Interviewer: The target is an SCP domain-containing protein from Basidiomycota, with this sequence: MRFQAILLYAFAVASAAVAAPTQEQEQGAFAASPNDYLGPHNTFRAKHGAKPLTWSNSLAASAQAWANRCQFQHSGTQGVGENLAAGTGNFTPAGAIKAWTDEASQYNPTNPVPSHFTQVVWKSTTQVGCAVASCSGIFDPKYGKANYYVCQYSPPGNVIGQFSANVQL

The starting design is a 64-residue minibinder: MKTLKELVSEKDGVKITIKVKEKDGLLYVYINEYSKKPNIAMYKGSLAIVKNKKELKELIKKYQ

Co-folded model of the target and the binder:
């Protein structure tokens, strides 16, 4: 009698556990892992004398909420730096970060100009959070949907007058 | 935020839009750049924060 009752409850509890893997899949194909953004950022930062960034879930949530609006403009989120990229076809997190970091060749330390590159390597920035959304309405419909990447940074970079201290070429 | 200035420049297939907004004594400079490359059409955006109108004028000159 004790033995059979325990087995019945154990099977009922095991059936409820199946729901947990479904919740993890709700992130879908658009939810890249933090490392898909951190890896390219921190590899590039190391080449430019900047300490690695750490991930911020609050910046990522803010970035996701903005990306989901599918409006290619800065969010106006107070107190953060922000980089955007959108592309059609196979446009990946690494591809977006490469598009930003390719601007390094244009940086002139004697006449510094803010860019996507300067935010990526900004020494006093410590945290990043990124997101992606699949968007219509950014490009002509004939190109299909775009992957819209939003990265937010804290403390914000690209503060005029602080480039020499924060950007190493 | 209050929009103070909007500039548009287009050169060699690259379109640049600069929008300036003020909040809490700081000037937020939104720089959007459109470019098209073979196989991918892209927009890139960035944010600069400047402390006063003198810094804003110097920043804008770099895009003119």
């Amino acid at each position: 009698m004790r033995f059979q009752a325990i087995l019945l409850y154990a099977f009922a509890v095991a059936s409820a556990a199946v729901a947990a893997p479904t919740q993890e899949q709700e992130q879908g194909a658009f939810a890249a892992s933090p490392n898909d953004y951190l890896g390219p950022h921190n590899t590039f930062r190391a080449k430019h004398g900047a300490k690695p960034l750490t991930w911020s879930n609050s910046l990522a949530a803010s970035a996701q909420a903005w990306a989901n609006r599918c409006q290619f403009q800065h969010s106006g989120t107070q107190g953060v730096g922000e980089n955007l990229a959108a592309g059609t076809g196979n446009f990946t997190p690494a591809g977006a970060i490469k598009a930003w970091t390719d601007e390094a060749s244009q940086y002139n330390p004697t006449n510094p100009v803010p860019s996507h590159f300067t935010q990526v390597v900004w020494k006093s920035t410590t945290q990043v959070g990124c997101a992606v959304a699949s968007c219509s309405g950014i490009f002509d419909p004939k190109y299909g949907k775009a992957n819209y990447y939003v990265c937010q940074y804290s403390p914000p970079g690209n503060v005029i007058g602080q480039f020499s201290a924060n950007v190493q070429l | 935020m209050k929009t103070l200035k909007e500039l548009v420049s287009e050169k060699d297939g690259v379109k640049i839009t600069i929008k300036v907004k003020e909040k809490d004594g700081l000037l937020y400079v939104y720089i959007n750049e459109y470019s098209k490359k073979p196989n991918i059409a892209m927009y890139k955006g960035s944010l600069a924060i400047v402390k006063n109108k003198k810094e804003l004028k110097e920043l804008i000159k770099k895009y003119q």

How does it sit?

Designer: Its fourth strand makes backbone hydrogen bonds with the target's Leu84, Ala86, Asn158 and Ile160. Along that strand, the binder's Tyr43 rests against the target's Phe72, Ile138 and Phe139, and its Lys44 forms a salt bridge with Glu103. The binder's helix lies over the target's Val113, Pro114 and Ile160. Every structure and outcome here is computed, not measured.

Interviewer: The first step is E55Q. Does it improve binding to the target?

Designer: Yes, in the prediction. This helix residue leans on the target's Ile160 as either glutamate or glutamine, and the binder's Asn32 gains contact with the target's Phe72. A neutral amide may be more comfortable beside a hydrophobic side chain than a charge is. E55Q becomes the running best.

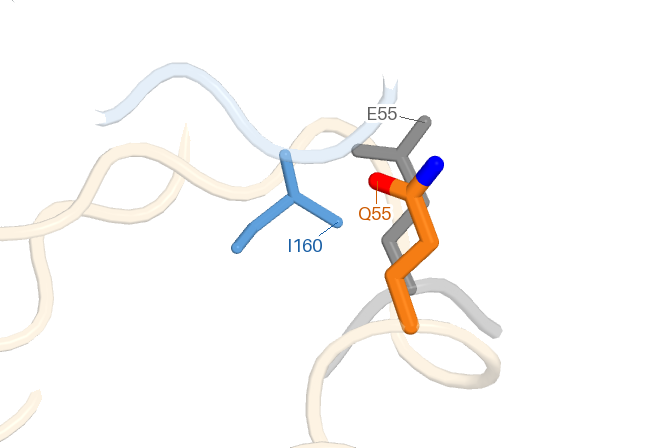
E55Q beside Ile160, with the old side chain gray, the new one orange and the target's residues blue. In every panel, a dashed line is a polar contact in that particular model; the description keeps to bonds found in a majority of the models.

Interviewer: Should G45V be avoided?

Designer: Yes, predicted binding drops sharply. Gly45, in the binder's fourth strand, hydrogen-bonds through its backbone to the target's Leu84 and His116. With valine, no reliable bound arrangement emerges. The backbones probably approach too closely to admit a branched side chain.

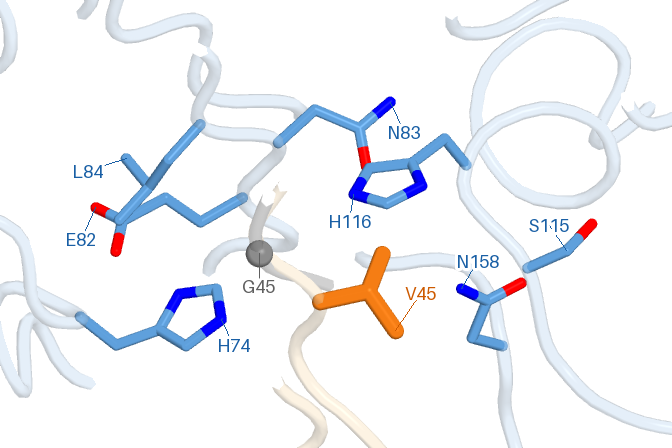
G45V among the target's His74, Leu84 and His116.

Interviewer: With N32D+Y63F, is binding tightened or loosened?

Designer: Loosened, by the look of the model. Asn32, in the third strand, touched the target's Phe72 and hydrogen-bonded to His74; aspartate only grazes His74. In the helix, Phe63 settles against the target's Val113, which tyrosine merely brushed. The binder shifts, gaining contacts with the target's Pro114 and Asn111, while its Tyr34 leaves Phe72 and its Leu47 leaves Gly81. Charge near Phe72 may be unwelcome, but I can't separate the two mutations.

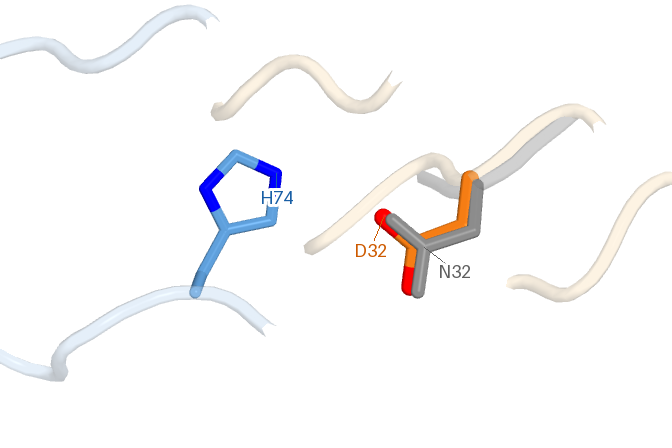
N32D near the target's His74, with the old binder laid onto the new pose.

Interviewer: Which direction does affinity move with Y43F?

Designer: Nowhere; the predicted affinity stays put. Phenylalanine keeps the fourth strand's contacts with the target's Phe72, Ile138 and Phe139, and the backbone bond to Ala86. The hydroxyl seems dispensable in this hydrophobic patch. The running best retains tyrosine.

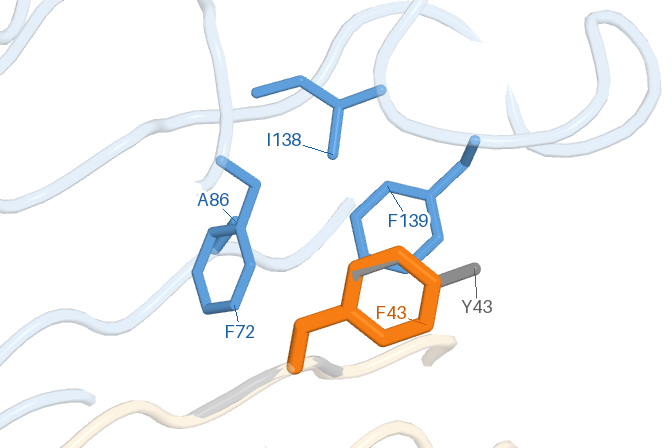
Y43F with the target's Phe72, Ala86, Ile138 and Phe139.

Interviewer: I'm tempted to drop G45R from the panel. Would that mean missing a better binder?

Designer: No, drop it; computed binding declines steeply. As with valine, the model finds no convincing placement for the binder. Arginine is flexible, but it presumably still needs room that glycine's close approach to the target's Leu84 and His116 doesn't leave.

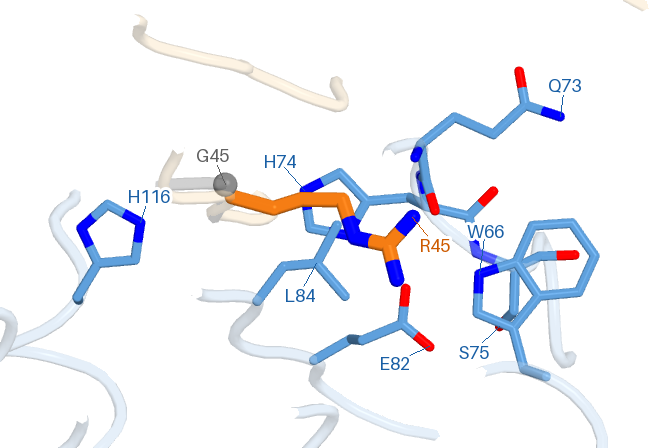
G45R laid onto the earlier design's pose, near the target's His74, Leu84 and His116.

Interviewer: Does A41V+Y43I improve binding?

Designer: No, it's predicted to make binding worse. Both lie in the fourth strand. Val41 keeps alanine's contacts with the target's Thr88 and Phe139 and adds Tyr143, but Ile43 no longer reaches Ile138. The binder's Asn32 and Tyr34 also lose the target's Phe72, although its Tyr63 gains Val113. I suspect isoleucine fills the patch less well than a ring, though neither mutation appears alone.

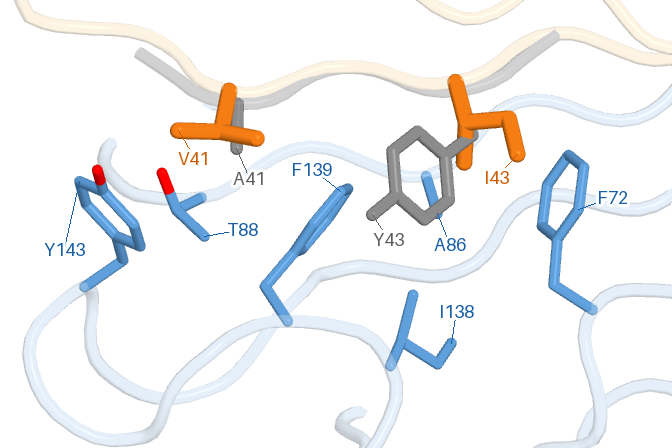
A41V+Y43I with the target's Phe72, Ile138, Phe139 and Tyr143.

Interviewer: Should Y30K+K36I be avoided?

Designer: Yes, modelled binding drops. In the third strand, Lys30 lies against the target's His74 as tyrosine did, and Ile36 reaches Tyr143, where the running best's lysine has no lasting contact. The binder's Tyr63 gains the target's Val113, but its Asn32 loses both Phe72 and the hydrogen bond to His74. Those losses may outweigh the gains, and either mutation could be responsible.

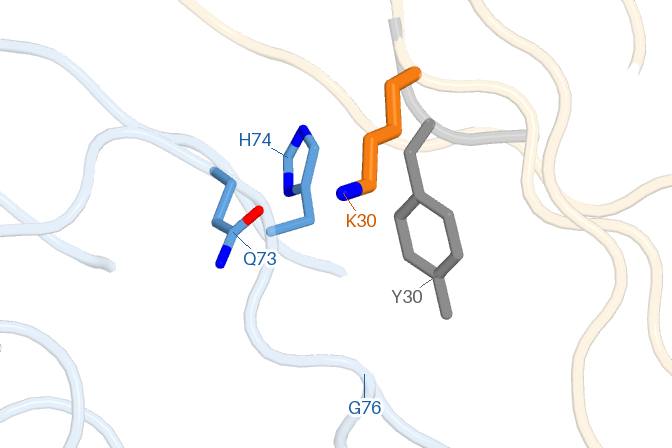
Y30K beside the target's Gln73, His74 and Gly76.

Interviewer: With N39L, is binding tightened or loosened?

Designer: Loosened, going by the prediction. Asn39 sits in a binder loop and only skims the target's Tyr143, and leucine makes no consistent contact. That small change explains little. Asparagine often suits turns, so the loop's own shape may be what suffers.

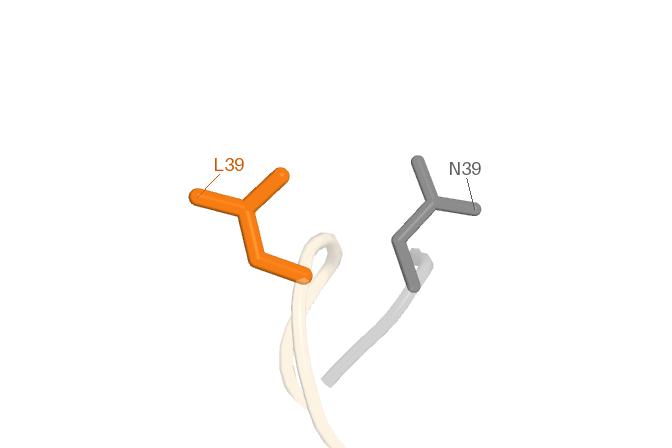
N39L, with the old binder laid onto the new pose and no target residue close enough to draw.

Interviewer: Which way does affinity move with K44R?

Designer: It's expected to stay about level. Like lysine, arginine at this fourth-strand position forms a salt bridge with the target's Glu103, hydrogen-bonds to the backbone of Ala99 and lies against Ala99 and His116. It adds some packing against Glu103, to no evident benefit. Either long, positive side chain seems to serve, and lysine stays.

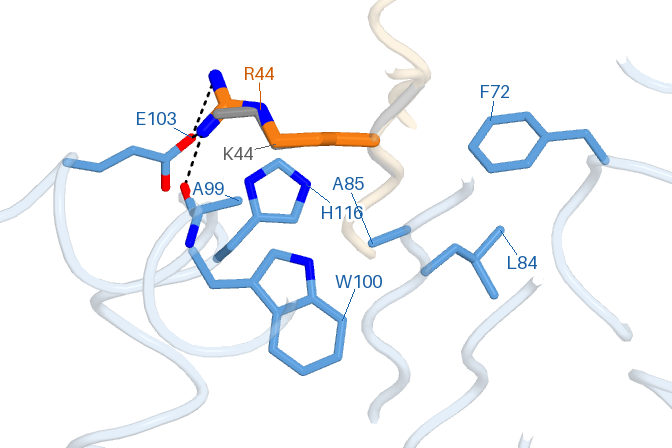
K44R with the target's Ala99, Glu103 and His116.

Interviewer: If I drop Y63T from the panel, do I miss a better binder?

Designer: No, drop it; predicted binding declines. The helix's Tyr63 lightly touches the target's Val113 and Pro114, and the shorter threonine loses that touch. Even glancing cover may help, or threonine may suit the helix less well; the contacts can't settle it.

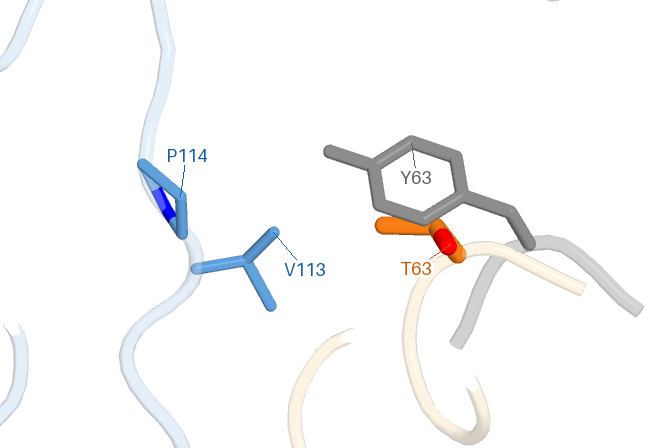
Y63T near the target's Val113 and Pro114.

Interviewer: Does G45K improve binding?

Designer: No, the model has it binding worse, though the fall is smaller than with valine or arginine. Again no dependable pose replaces the one in which glycine bonds to the target's Leu84 and His116. Branched or long, neutral or charged, these side chains all seem to lack room.

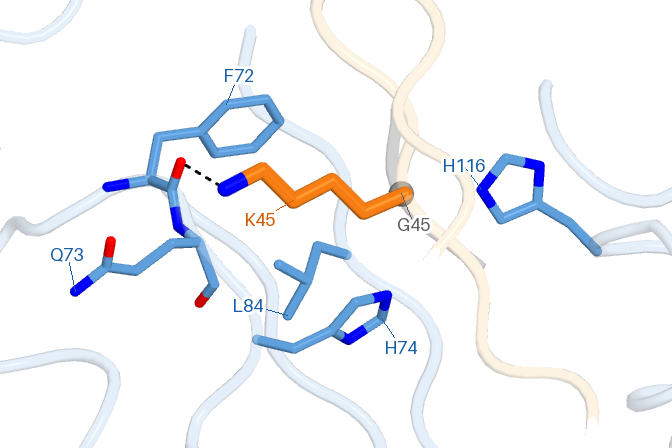
G45K among the target's Phe72, His74, Leu84 and His116.

Interviewer: Should N39F be avoided?

Designer: Yes, computed binding drops. One could imagine the ring stacking with the target's Tyr143, which asparagine grazes, but it finds no stable partner. As with leucine, the contacts say little; this binder loop may simply prefer a small polar residue.

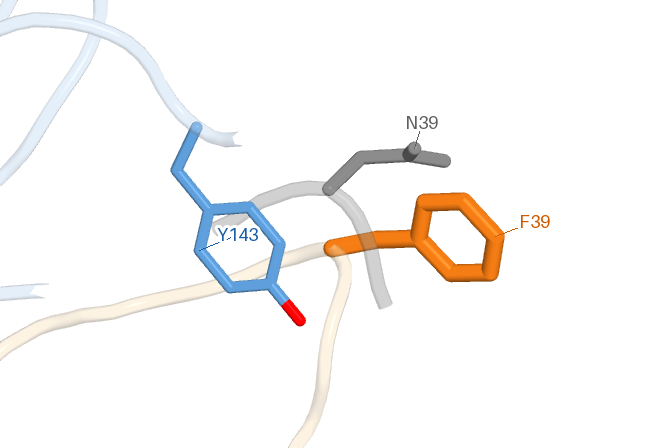
N39F and the target's Tyr143.

Interviewer: Does Y30I tighten or loosen binding?

Designer: It loosens it, according to the model. Isoleucine still meets the target's His74, but the binder shifts, its Tyr63 gaining the target's Val113 and its Asn32 losing Phe72. That exchange also accompanied Y30K+K36I, which suggests that tyrosine's ring helps seat the third strand.

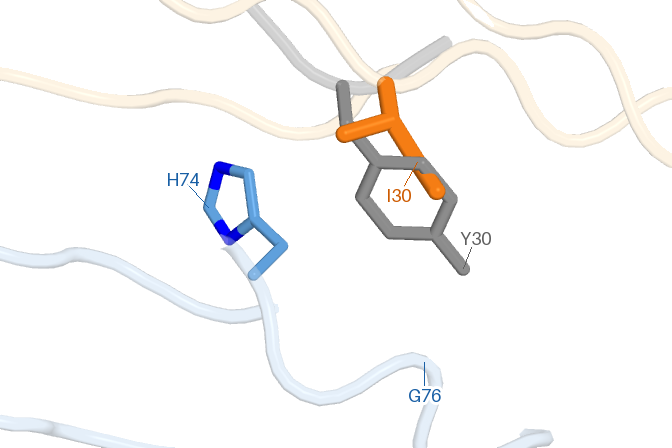
Y30I beside the target's His74 and Gly76.

Interviewer: Which direction does affinity move with S46D?

Designer: Nowhere much, in the prediction. Aspartate preserves this fourth-strand residue's backbone bonds to the target's His74 and His116, and its contact with His116. It also touches Ser115 and hydrogen-bonds to its backbone. The cost of pulling a charge out of water may cancel that gain. The running best still carries only E55Q.

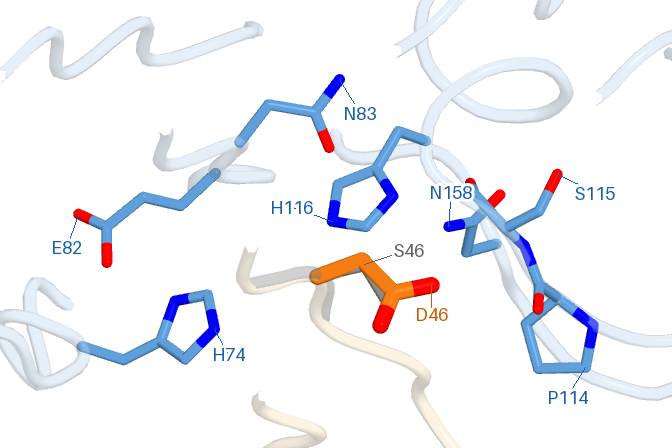
S46D with the target's His74, Ser115 and His116.

Interviewer: I'm tempted to drop N32V+S46H. Would that mean missing a better binder?

Designer: Yes, keep it; it's predicted to bind better. Val32 gives up asparagine's hydrogen bond to the target's His74 but stays against Phe72, and the binder's Ile31 now bonds to His74 through its backbone. His46 keeps serine's contacts, spreads over the target's Pro114 and Ser115, and hydrogen-bonds to the backbone of Pro114. The binder's Tyr34 loses Phe72. Valine plausibly suits the aromatic neighbor while histidine covers more of the target's loop, but the credit can't be divided. Both join E55Q in the running best.

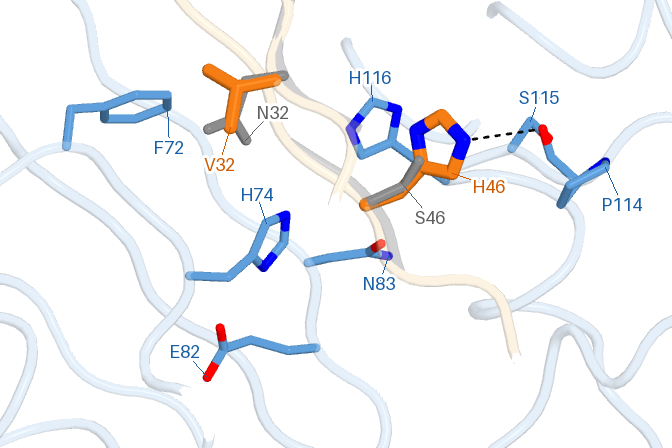
N32V+S46H with the target's Phe72, His74, Pro114, Ser115 and His116.

Interviewer: Does A41P improve binding?

Designer: Yes, and the predicted gain is large. In the running best, Ala41 already touches the target's Phe139 and Tyr143, and proline does too. The binder's Tyr34 gains Phe139, while its Tyr30 loses Gly76. Those changes hardly explain so much. Proline often nestles well against aromatic rings, and it may also stiffen this end of the fourth strand in a useful shape. It's carried forward.

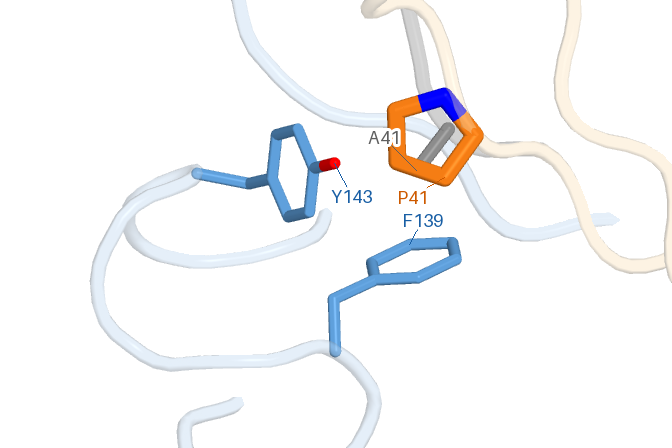
A41P against the target's Phe139 and Tyr143.

Interviewer: Which design is best overall?

Designer: The one with N32V+A41P+S46H+E55Q. It's predicted to bind far better than the start, with a confidently modelled interface. Its sequence is: MKTLKELVSEKDGVKITIKVKEKDGLLYVYIVEYSKKPNIPMYKGHLAIVKNKKQLKELIKKYQ

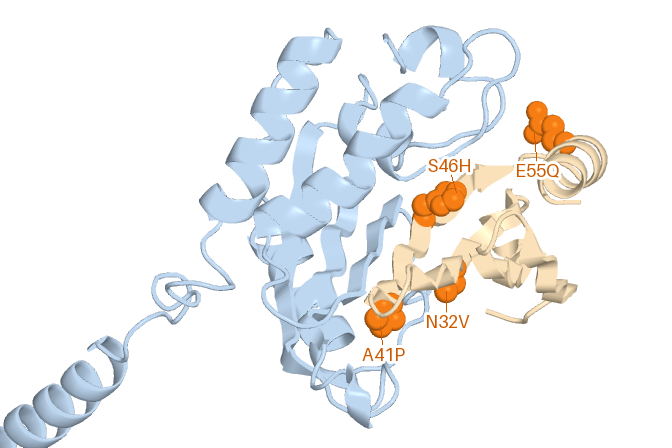
The final complex, with the target pale blue, the binder pale orange and side chains that differ from the start as orange spheres.

Interviewer: So what does this target want from a binder?

Designer: The predictions favor a strand whose backbone bonds to the target's Leu84, Ala86, Asn158 and Ile160, with glycine at binder position 45. Around it, they favor an aromatic ring at 43 for the target's Phe72, Ile138 and Phe139, proline at 41 against Phe139 and Tyr143, and lysine or arginine at 44 for Glu103. Valine at 32 by Phe72 and histidine at 46 along Pro114 to His116 are favored as a pair, and glutamine is preferred to glutamate at 55, beside Ile160.

They also favor keeping the binder's Tyr30, Asn39 and Tyr63. They argue against large hydrophobic residues at 39, more tentatively against aspartate at 32 and isoleucine at 43, and most strongly against crowding position 45 with a side chain.